The target was an SRPBCC family protein from Evansella.

Target sequence: MAKGRFEYKTVIKKDRRLVWDFFSDPANLQKITSFPRVQVIRDSEQEERIKIKLNFFLFRITWYAVITEKRDQDYFIDEGDNLPFPLRHWKHTHQFESSGTGTIMTDKVEYRAFAPDFLVKMMLILMFKSREKKIRSIFRWI

Starting nanobody, numbered sequentially rather than by an antibody scheme: QVQLVESGGGLVQAEGSLRLSCLVSGDTFSRKVVGWYRQAPGKQREFVARILNSGSTSYADSVRGRFTISKDNSKKTLYLQMGSLQPEDTAVYYCRLGLSDGYWGQGTQVTVSS

Predicted starting complex, target first:
């Protein structure tokens, strides 16, 4: 079972308030992912719990996350609940820090998975690189 | 090495009250999400209440206003104060420490008679 930590930094040339407002709204996750297609569903009883549907070309995966901690403009943390195999643990910290006229967004992931660690890290690198490209495109227009 | 021991269950008349306790071994209690779940006969285990890392609480609609979750970090104990109990609250109540990295207690039976 792989157990690891992963970190990815994205520099966004917008002020921290704007960047925070975008990423702290879970619905905007749908906008930064072109593949797989992402659908975010809020739980009516557990407002901190989010159902995330991932639509791959050949199959679909459902992922539940709970926002366990949130501090305005600073960071928020989501933790996996009812994770799809092979994930066994997922804790994702979203950190935001002003840097000159822009914002450094740091994604910190703690995970356990029933898979080789190098594969998990490779998948994470690819996912965050793809996400960064989309983020840069979106923030050029807003 | 992490153990969760629930207590305080039992038989109570409708509109009565019970207080459940969950004693947690280990040093991670104060740093993890803690909560209560329940399972009635023939039903799936369902969420009752939780305390987030921030200290904020969340409740299922069916218990909101009647149940109160709390914890004492120095005693490593999670509590559920249950009021205005109804027969529909009859279930085995489970303490949970954590989420995906979580642990479950063995449960305590709560039975509410009409």
């Amino acid at each position: 079972m792989a157990k690891g930590r992963f970190e990815y930094k994205t520099v966004i040339k917008k002020d921290r308030r704007l960047v925070w407002d975008f990423f702290s709204d879970p619905a905007n996750l749908q906008k930064i992912t072109s593949f797989p297609r992402v659908q975010v569903i809020r739980d009516s009883e557990q407002e901190e719990r989010i159902k995330i549907k991932l639509n791959f070309f050949l199959f679909r995966i459902t992922w539940y996350a709970v926002i366990t901690e949130k501090r305005d403009q600073d960071y928020f943390i989501d933790e996996g609940d009812n994770l799809p195999f092979p994930l066994r643990h997922w804790k994702h910290t979203h950190q935001f820090e002003s840097s000159g006229t822009g914002t450094i967004m740091t994604d910190k992931v703690e995970y356990r998975a029933f898979a080789p660690d190098f594969l998990v890290k490779m998948m994470l690198i690819l996912m965050f690189k793809s996400r960064e490209k989309k983020i840069r495109s979106i923030f050029r227009w807003i | 090495q992490v153990q969760l021991v629930e207590s305080g269950g039992g038989l109570v008349q409708a509109e009565g009250s019970l207080r459940l306790s969950c004693l947690v071994s280990g040093d991670t209690f104060s740093r993890k999400v803690v909560g209560w779940y329940r399972q009635a006969p023939g039903k799936q285990r369902e969420f009752v209440a939780r305390i987030l890392n921030s200290g904020s609480t969340s409740y299922a609609d069916s218990v909101r206003g009647r149940f109160t979750i709390s914890k004492d970090n120095s005693k490593k104990t999670l509590y559920l104060q249950m009021g205005s109990l109804q027969p529909e609250d009859t279930a085995v109540y489970y303490c949970r420490l954590g989420l995906s990295d979580g642990y479950w207690g063995q449960g305590t039976q709560v039975t509410v008679s009409s």

All structures and binding effects here were computed, not measured.

## Candidate 1

The nanobody received Y59F in CDR2, and R96G and S100N in CDR3. Its Tyr59 had grazed target Glu45, Arg96 had formed a salt bridge with target Asp81, and Ser100 had hydrogen-bonded to target Gly80 and His89 while resting against Leu83.

Following these mutations, predicted binding was impaired, and the starting design remained the parent. No reliable pose emerged, though losing the salt bridge and disturbing the serine's hydrogen bonds could have loosened CDR3.

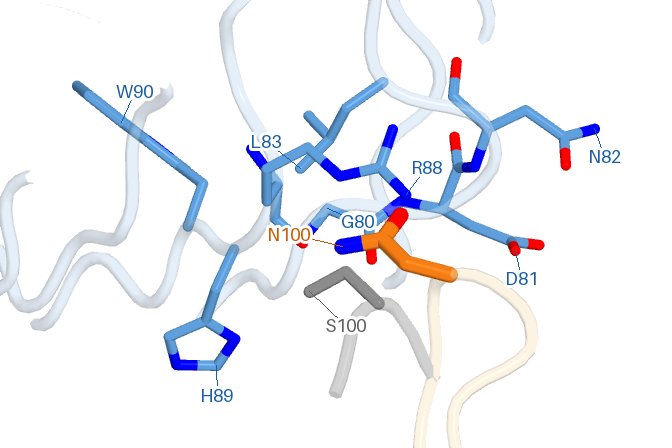
S100N overlaid on the parent's pose, with the old side chain gray, the new one orange and target residues, including Gly80, Leu83 and His89, blue. Here and below, any dashes link polar atoms that lie close in one sampled model; the discussion ignores those that don't recur across predictions.

## Candidate 2

N53G changed a CDR2 asparagine whose backbone bonded to that of target Thr68, and L99S a CDR3 leucine lying against target Val66.

The computed effect on target engagement was negligible, so the parent stayed. The nanobody sat differently, with Gly53 brushing target Gln46 and Ser99 bonding to the target backbone at Ile67 and Lys70. It seemed to have traded one set of contacts for a comparable one.

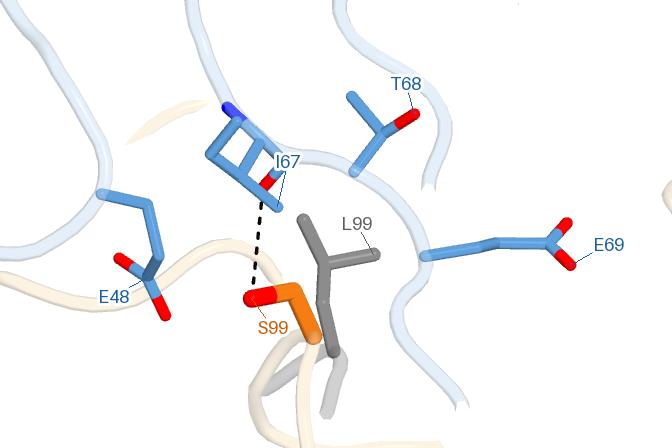
L99S near target Ile67, Thr68 and Glu69, with the parent overlaid on the new pose.

## Candidate 3

This candidate combined R50S, Y59E and L99G. In CDR2, Arg50 had a hydrogen bond to target Gln46 and a salt bridge to target Glu48, and Tyr59 skimmed target Glu45. Binder Leu99 leaned on target Val66.

These mutations improved predicted binding, and the candidate became the parent. Binder Ser50 hydrogen-bonded to target Glu48, while Glu59 and Gly99 made only glancing contacts. The pose shifted, bringing CDR1's Arg31 and Lys32 onto target Glu69, the former as a salt bridge, and giving binder Val33 a backbone bond to target Thr68. Those gains may have outweighed the loss of the Arg96 salt bridge and of other contacts with target Glu48.

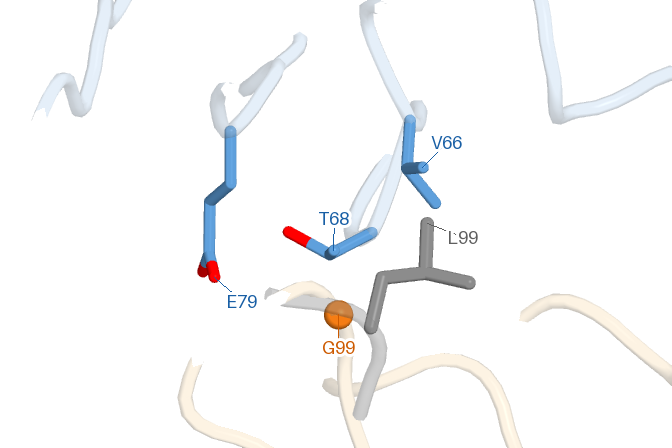
L99G near target Val66, Thr68 and Glu79, with the parent overlaid on the new pose.

## Candidate 4

R31K, L52R and D101N altered one residue in each CDR. Arg31 had paired with target Glu69, Leu52 had lightly touched target Glu48, Ile67 and Thr68, and Asp101 had hydrogen-bonded to target His89.

The variant showed far poorer predicted binding and was dropped. It could not be placed with confidence, so the cause was unclear, though a long arginine may have fitted badly at position 52.

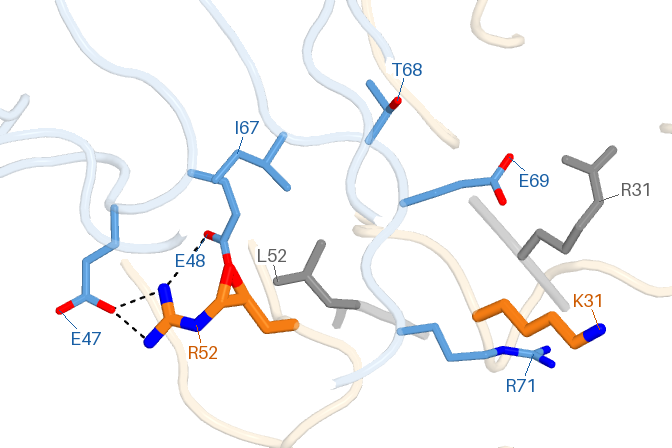
L52R and R31K with target Glu48, Thr68 and Glu69.

## Candidate 5

Next came S50R, L52I and G99Y. Binder Ser50 had bonded to target Glu48, while Leu52 and Gly99 only grazed the target around Thr68.

Predicted affinity improved, making this the new parent. Binder Tyr99 lay across target Val66, Thr68, Glu79 and Asp81 and hydrogen-bonded to the last. The restored Arg50 formed a salt bridge with target Glu47 and met Val66, and binder Ile52 packed against target Thr68, although some CDR1 contacts lapsed. A flat ring with a polar tip plausibly suited this strand surface edged with acids, but the tyrosine's contribution was not isolated.

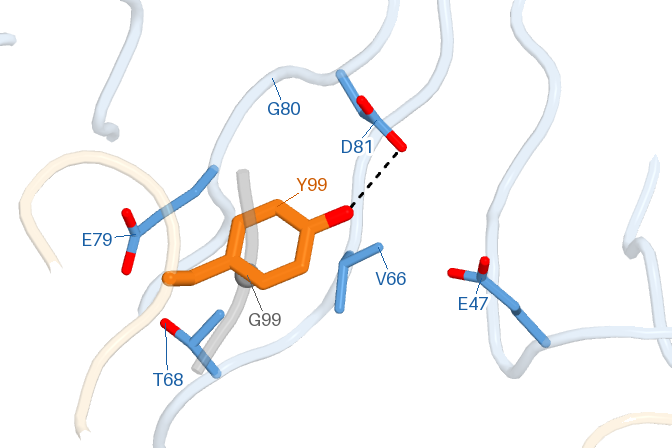
G99Y with target Val66, Thr68, Glu79 and Asp81.

## Candidate 6

The mutations were K32H, N53V and S58H. In CDR1, Lys32 had scarcely reached target Glu69. In CDR2, Asn53 lay against target Glu69 and bonded to the Lys70 backbone, and Ser58 bonded to target Glu48.

With these changes, modelled binding was severely impaired, and the parent was kept. There was no dependable pose to inspect, but valine cannot make a side-chain hydrogen bond, and histidine may have crowded the serine's site.

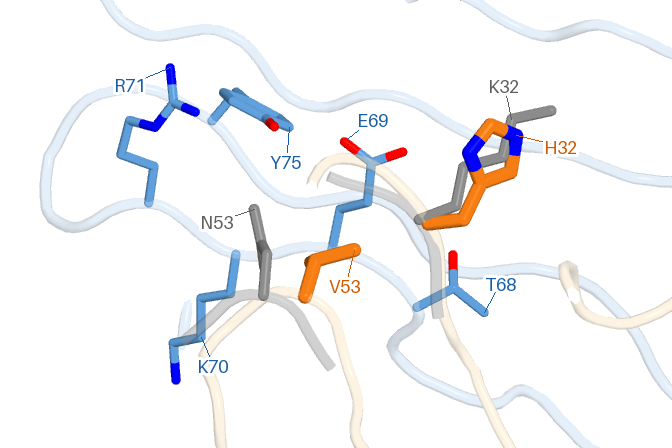
N53V and K32H overlaid on the parent's pose, near target Glu69, Lys70 and Tyr75.

## Candidate 7

K32L replaced the lysine at the fringe of target Glu69, and Y99W enlarged the ring spanning target Val66, Thr68, Glu79 and Asp81.

Predicted engagement fell far below the parent's, and neither mutation was retained. The pose was uncertain. Tryptophan is bulkier and lacks tyrosine's hydroxyl, which may have mattered, as might removing a positive charge near a glutamate.

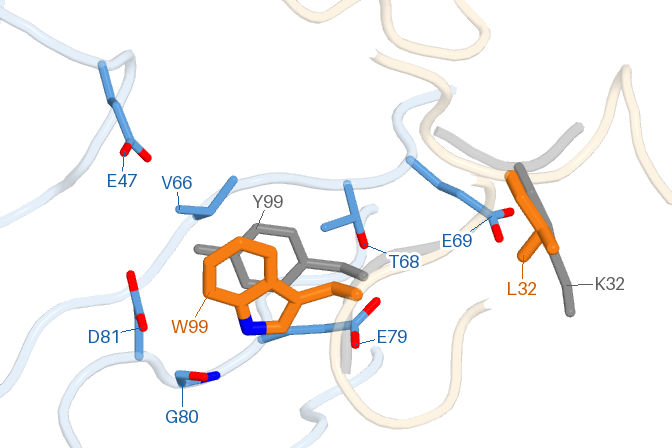
Y99W and K32L overlaid on the parent's pose, near target Val66, Glu69, Glu79 and Asp81.

## Candidate 8

R50K and S58N were both conservative CDR2 mutations. Arg50 had engaged target Glu47 and Val66, and Ser58 had bonded to target Glu48.

Together they sharply reduced predicted binding, so the parent stood. No convincing pose was found. Since charge was preserved, the shape of the guanidinium group or the smallness of serine probably counted.

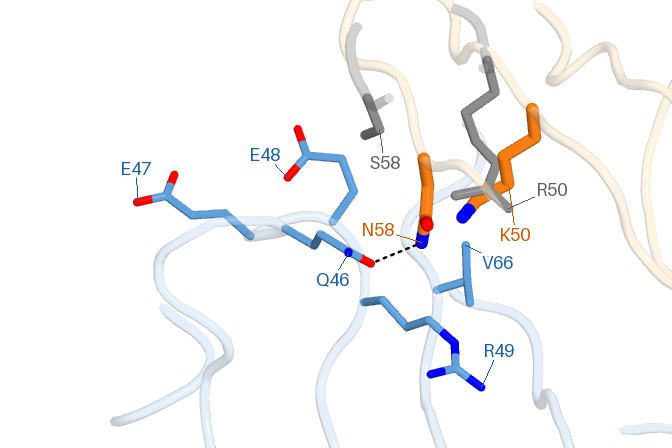
R50K and S58N with target Glu47, Glu48 and Val66.

## Candidate 9

This candidate carried N53G, S58R and D101N. Binder Asn53 had contacted target Glu69 and Lys70, Ser58 had bonded to target Glu48, and Asp101 formed a salt bridge with target Arg112 in this parent.

The variant showed much weaker computed binding and was discarded. It had no trustworthy pose. Gly53 had been tolerated in candidate 2, albeit in another setting, so bulk at 58 or the lost charge at 101 were reasonable suspects.

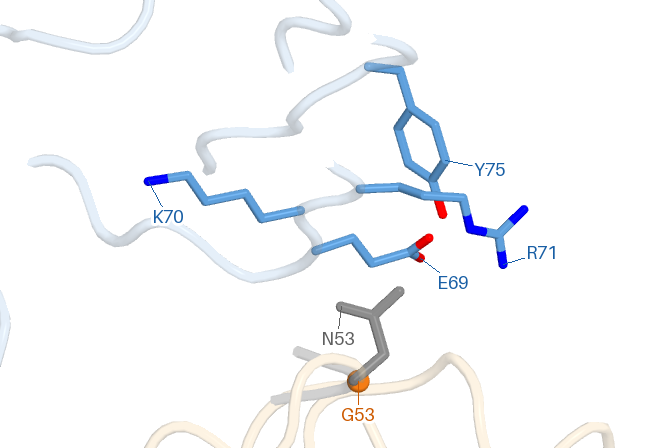
N53G overlaid on the parent's pose, near target Glu69, Lys70 and Tyr75.

## Candidate 10

N53M and S54E changed CDR2 residues lying against target Glu69 and Lys70, while Y99R replaced the tyrosine bonded to target Asp81.

Expected affinity declined steeply, leaving the parent in place. Without a reliable pose, the reason stayed open. Arginine might look suited to the nearby acids, but it may have been a poor substitute for the ring's packing.

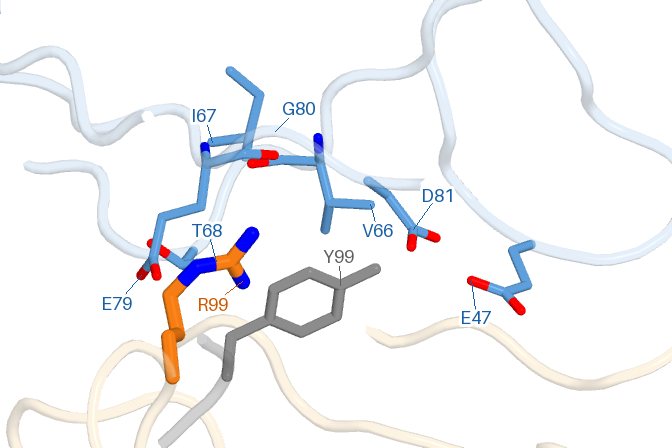
Y99R overlaid on the parent's pose, near target Val66, Glu79 and Asp81.

## Candidate 11

R31K, N53Q and T57I came together. Binder Arg31 and Asn53 had both pressed on target Glu69, the arginine through a salt bridge, while Thr57 in CDR2 just reached target Glu48.

Following these mutations, predicted binding was greatly impaired, and the parent was retained. Binder Lys31 only brushed target Glu69, and Ile57 made no lasting contact. Binder Gln53 still met Glu69 but bonded to the target backbone at Thr68 instead of Lys70. The missing salt bridge suggested that positive charge alone was insufficient at 31.

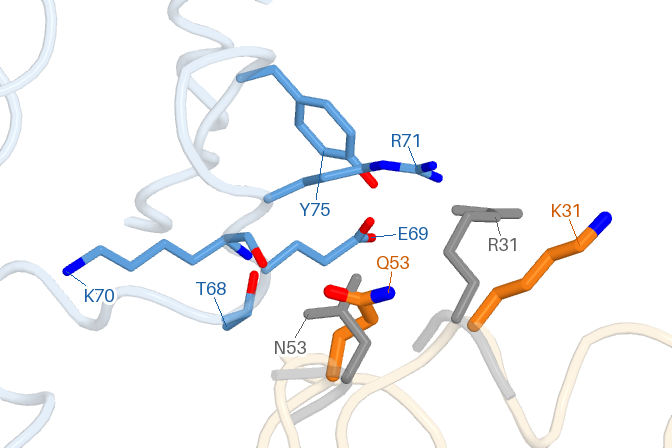
N53Q and R31K with target Thr68, Glu69 and Lys70.

## Candidate 12

T57K and E59Y lay at the interface's CDR2 rim. Thr57 had grazed target Glu48, and Glu59 had no consistent partner.

Predicted engagement improved, and this candidate became the parent. Binder Lys57 skimmed target Glu47, and Tyr59 skimmed target Glu45, Gln46 and Glu47. Such light contacts hardly explained the gain. More likely, removing a negative charge and adding a positive one suited this acidic target loop.

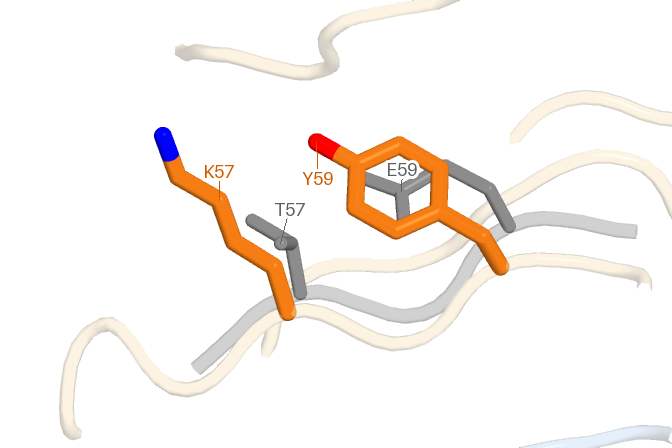
E59Y and T57K, with no target residue near enough to be drawn.

## Candidate 13

R31H, R50W and D101F put rings in place of charged side chains. Binder Arg31 had paired with target Glu69 and Asp101 with target Arg112, while Arg50 now bonded to target Gln46 and lay against Val66.

The combination cut predicted binding heavily and was not carried forward. No pose was secure, but giving up both salt bridges was a plausible cause.

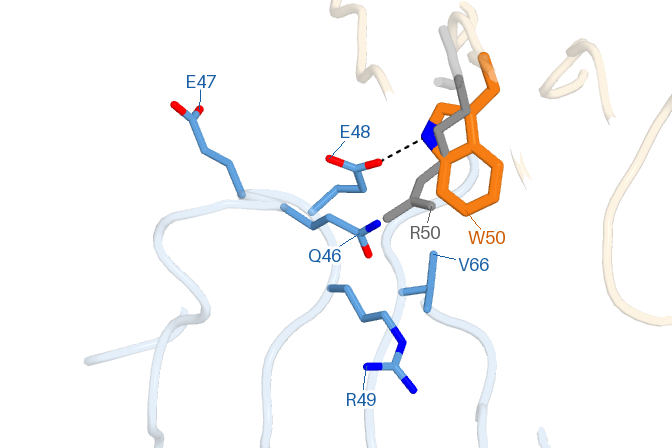
R50W with target Gln46, Glu48 and Val66.

## Candidate 14

The mutations were R31N, N53V and S58T. Binder Arg31 had paired with target Glu69, Asn53 had bonded to target Tyr75 and the Lys70 backbone, and Ser58 had rested against target Glu48.

This variant showed far poorer modelled binding, and the parent stayed. In a shifted pose, binder Asn31 bonded to target Lys70 and Tyr75, Val53 packed along target Ile67 to Lys70, and Thr58 bonded to target Glu48. These apparently could not repay the lost salt bridge, the asparagine's hydrogen bonds and the contacts with target Gln46 and Val66.

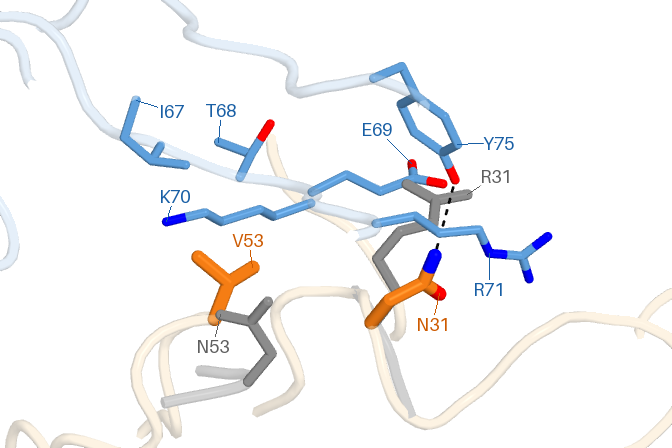
N53V and R31N near target Glu69, Lys70 and Tyr75, with the parent overlaid on the new pose.

## Candidate 15

N53T and S54G altered neighbours in CDR2. Asn53 had engaged target Glu69, Lys70 and Tyr75, and Ser54 had leaned on target Lys70.

Predicted affinity dropped sharply, and the pair was set aside. Binder Thr53 made backbone bonds to target Thr68 and Lys70 but none to Tyr75, and Gly54 hardly reached the lysine. Binder Arg31 also lost target Glu69, and Arg50 left target Val66 for Glu48, suggesting that a local change had unsettled the wider interface.

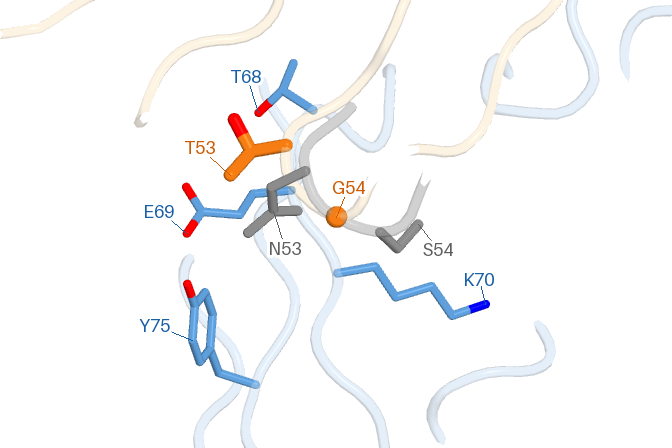
N53T and S54G with target Thr68, Glu69, Lys70 and Tyr75.

## Candidate 16

R50G, S56R and K57H all fell in CDR2. Arg50 had contacted target Gln46 and Val66, Ser56 had hydrogen-bonded to target Glu48, and Lys57 had brushed target Glu47.

After these mutations, computed binding was far weaker, and the parent was kept. The pose was unresolved. Glycine could supply none of Arg50's side-chain contacts, and an arginine at 56 apparently did not compensate.

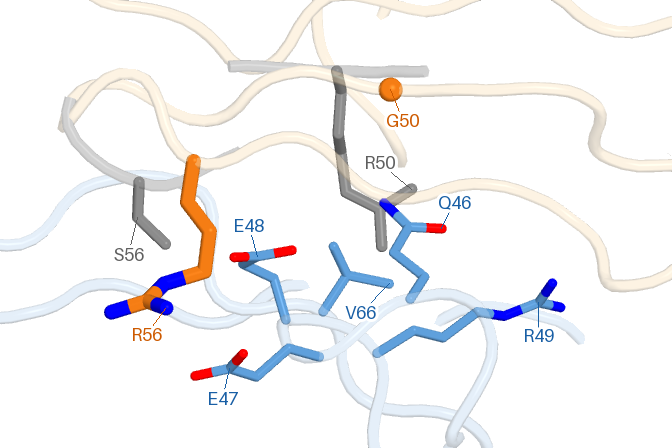
R50G and S56R with target Gln46, Glu47, Glu48 and Val66.

## Candidate 17

I52Q put a polar side chain where isoleucine had met target Thr68, and S54E put an acid where serine had met target Lys70.

The predicted effect was a large loss of engagement, so neither was adopted. Binder Gln52 bonded to the backbone of target Ile67, but Glu54 formed no salt bridge with target Lys70. As in candidate 15, binder Arg31 and Arg50 let go of target Glu69 and Val66, respectively, which may explain the decline.

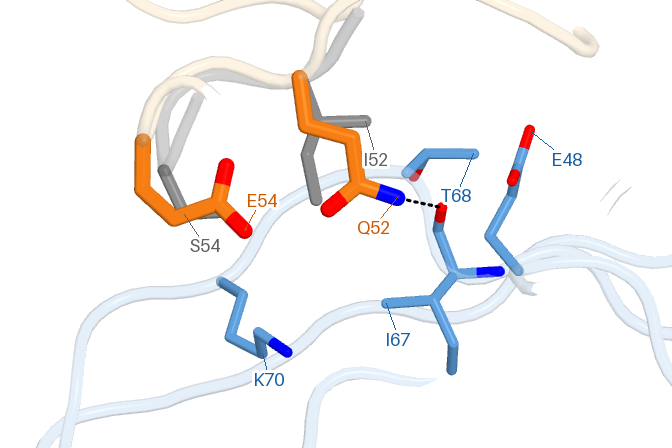
I52Q and S54E with target Ile67, Thr68 and Lys70.

## Candidate 18

This candidate combined N53H, S58R and Y59E. Binder Asn53 had held target Glu69, Lys70 and Tyr75, Ser58 had touched target Glu48, and Tyr59 had skirted the target's acidic loop.

These mutations greatly reduced predicted binding, and the parent remained. The pose shifted, with binder His53 against target Ile67 and Lys70 but lacking the asparagine's hydrogen bonds, and Glu59 without a steady partner. Binder Arg58 came near target Arg49, and binder Arg31 near target Arg71, so repulsion may have contributed.

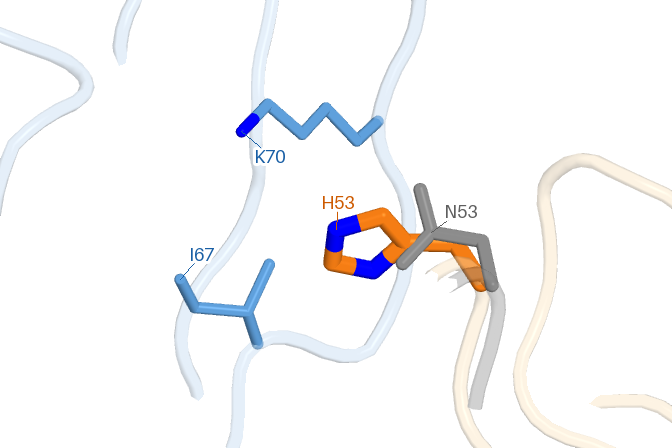
N53H near target Ile67 and Lys70, with the parent overlaid on the new pose.

## What the predictions favored

Candidate 12 was the best design, with far better predicted binding than the start. Because positions 50 and 59 had reverted, its net mutations were L52I, T57K and L99Y.

Final sequence: QVQLVESGGGLVQAEGSLRLSCLVSGDTFSRKVVGWYRQAPGKQREFVARIINSGSKSYADSVRGRFTISKDNSKKTLYLQMGSLQPEDTAVYYCRLGYSDGYWGQGTQVTVSS

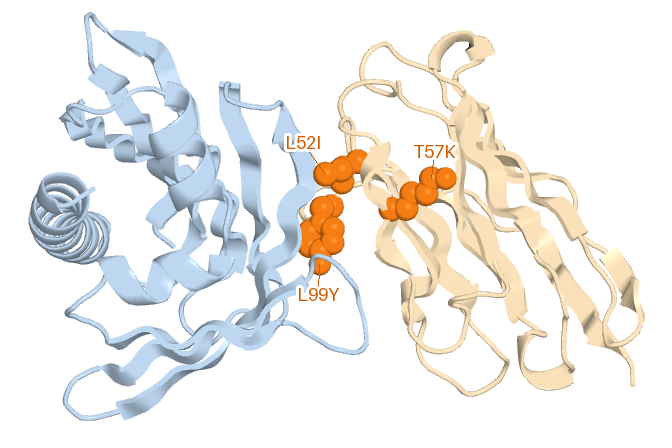
The final complex, with the target pale blue, the nanobody pale orange and side chains differing from the start as orange spheres.

On the target's strands, the predictions favored a binder tyrosine at 99, covering target Val66 and Thr68 and bonding to Asp81, with compact hydrophobic residues at 33 and 52 against Thr68. Polar anchors surrounded this patch: binder Arg31 with target Glu69, Asn53 with target Tyr75 and the Lys70 backbone, Ser100 with target Glu79, and Asp101 with target Arg112.

Toward the target's acidic loop, they favored binder Phe47 and Arg50 against target Gln46, small serines at 56 and 58 beside target Glu48, and lysine at 57 with an uncharged tyrosine at 59.

They disfavored combinations that added arginine at 52, 56, 58 or 99, despite the nearby acids, or that replaced binder Ser54 or Arg31. Binder positions 50 and 53 tolerated change early on, but once Tyr99 was present, every candidate altering either was predicted to bind far worse. Since mutations always came in groups, these preferences for individual positions remain inferences.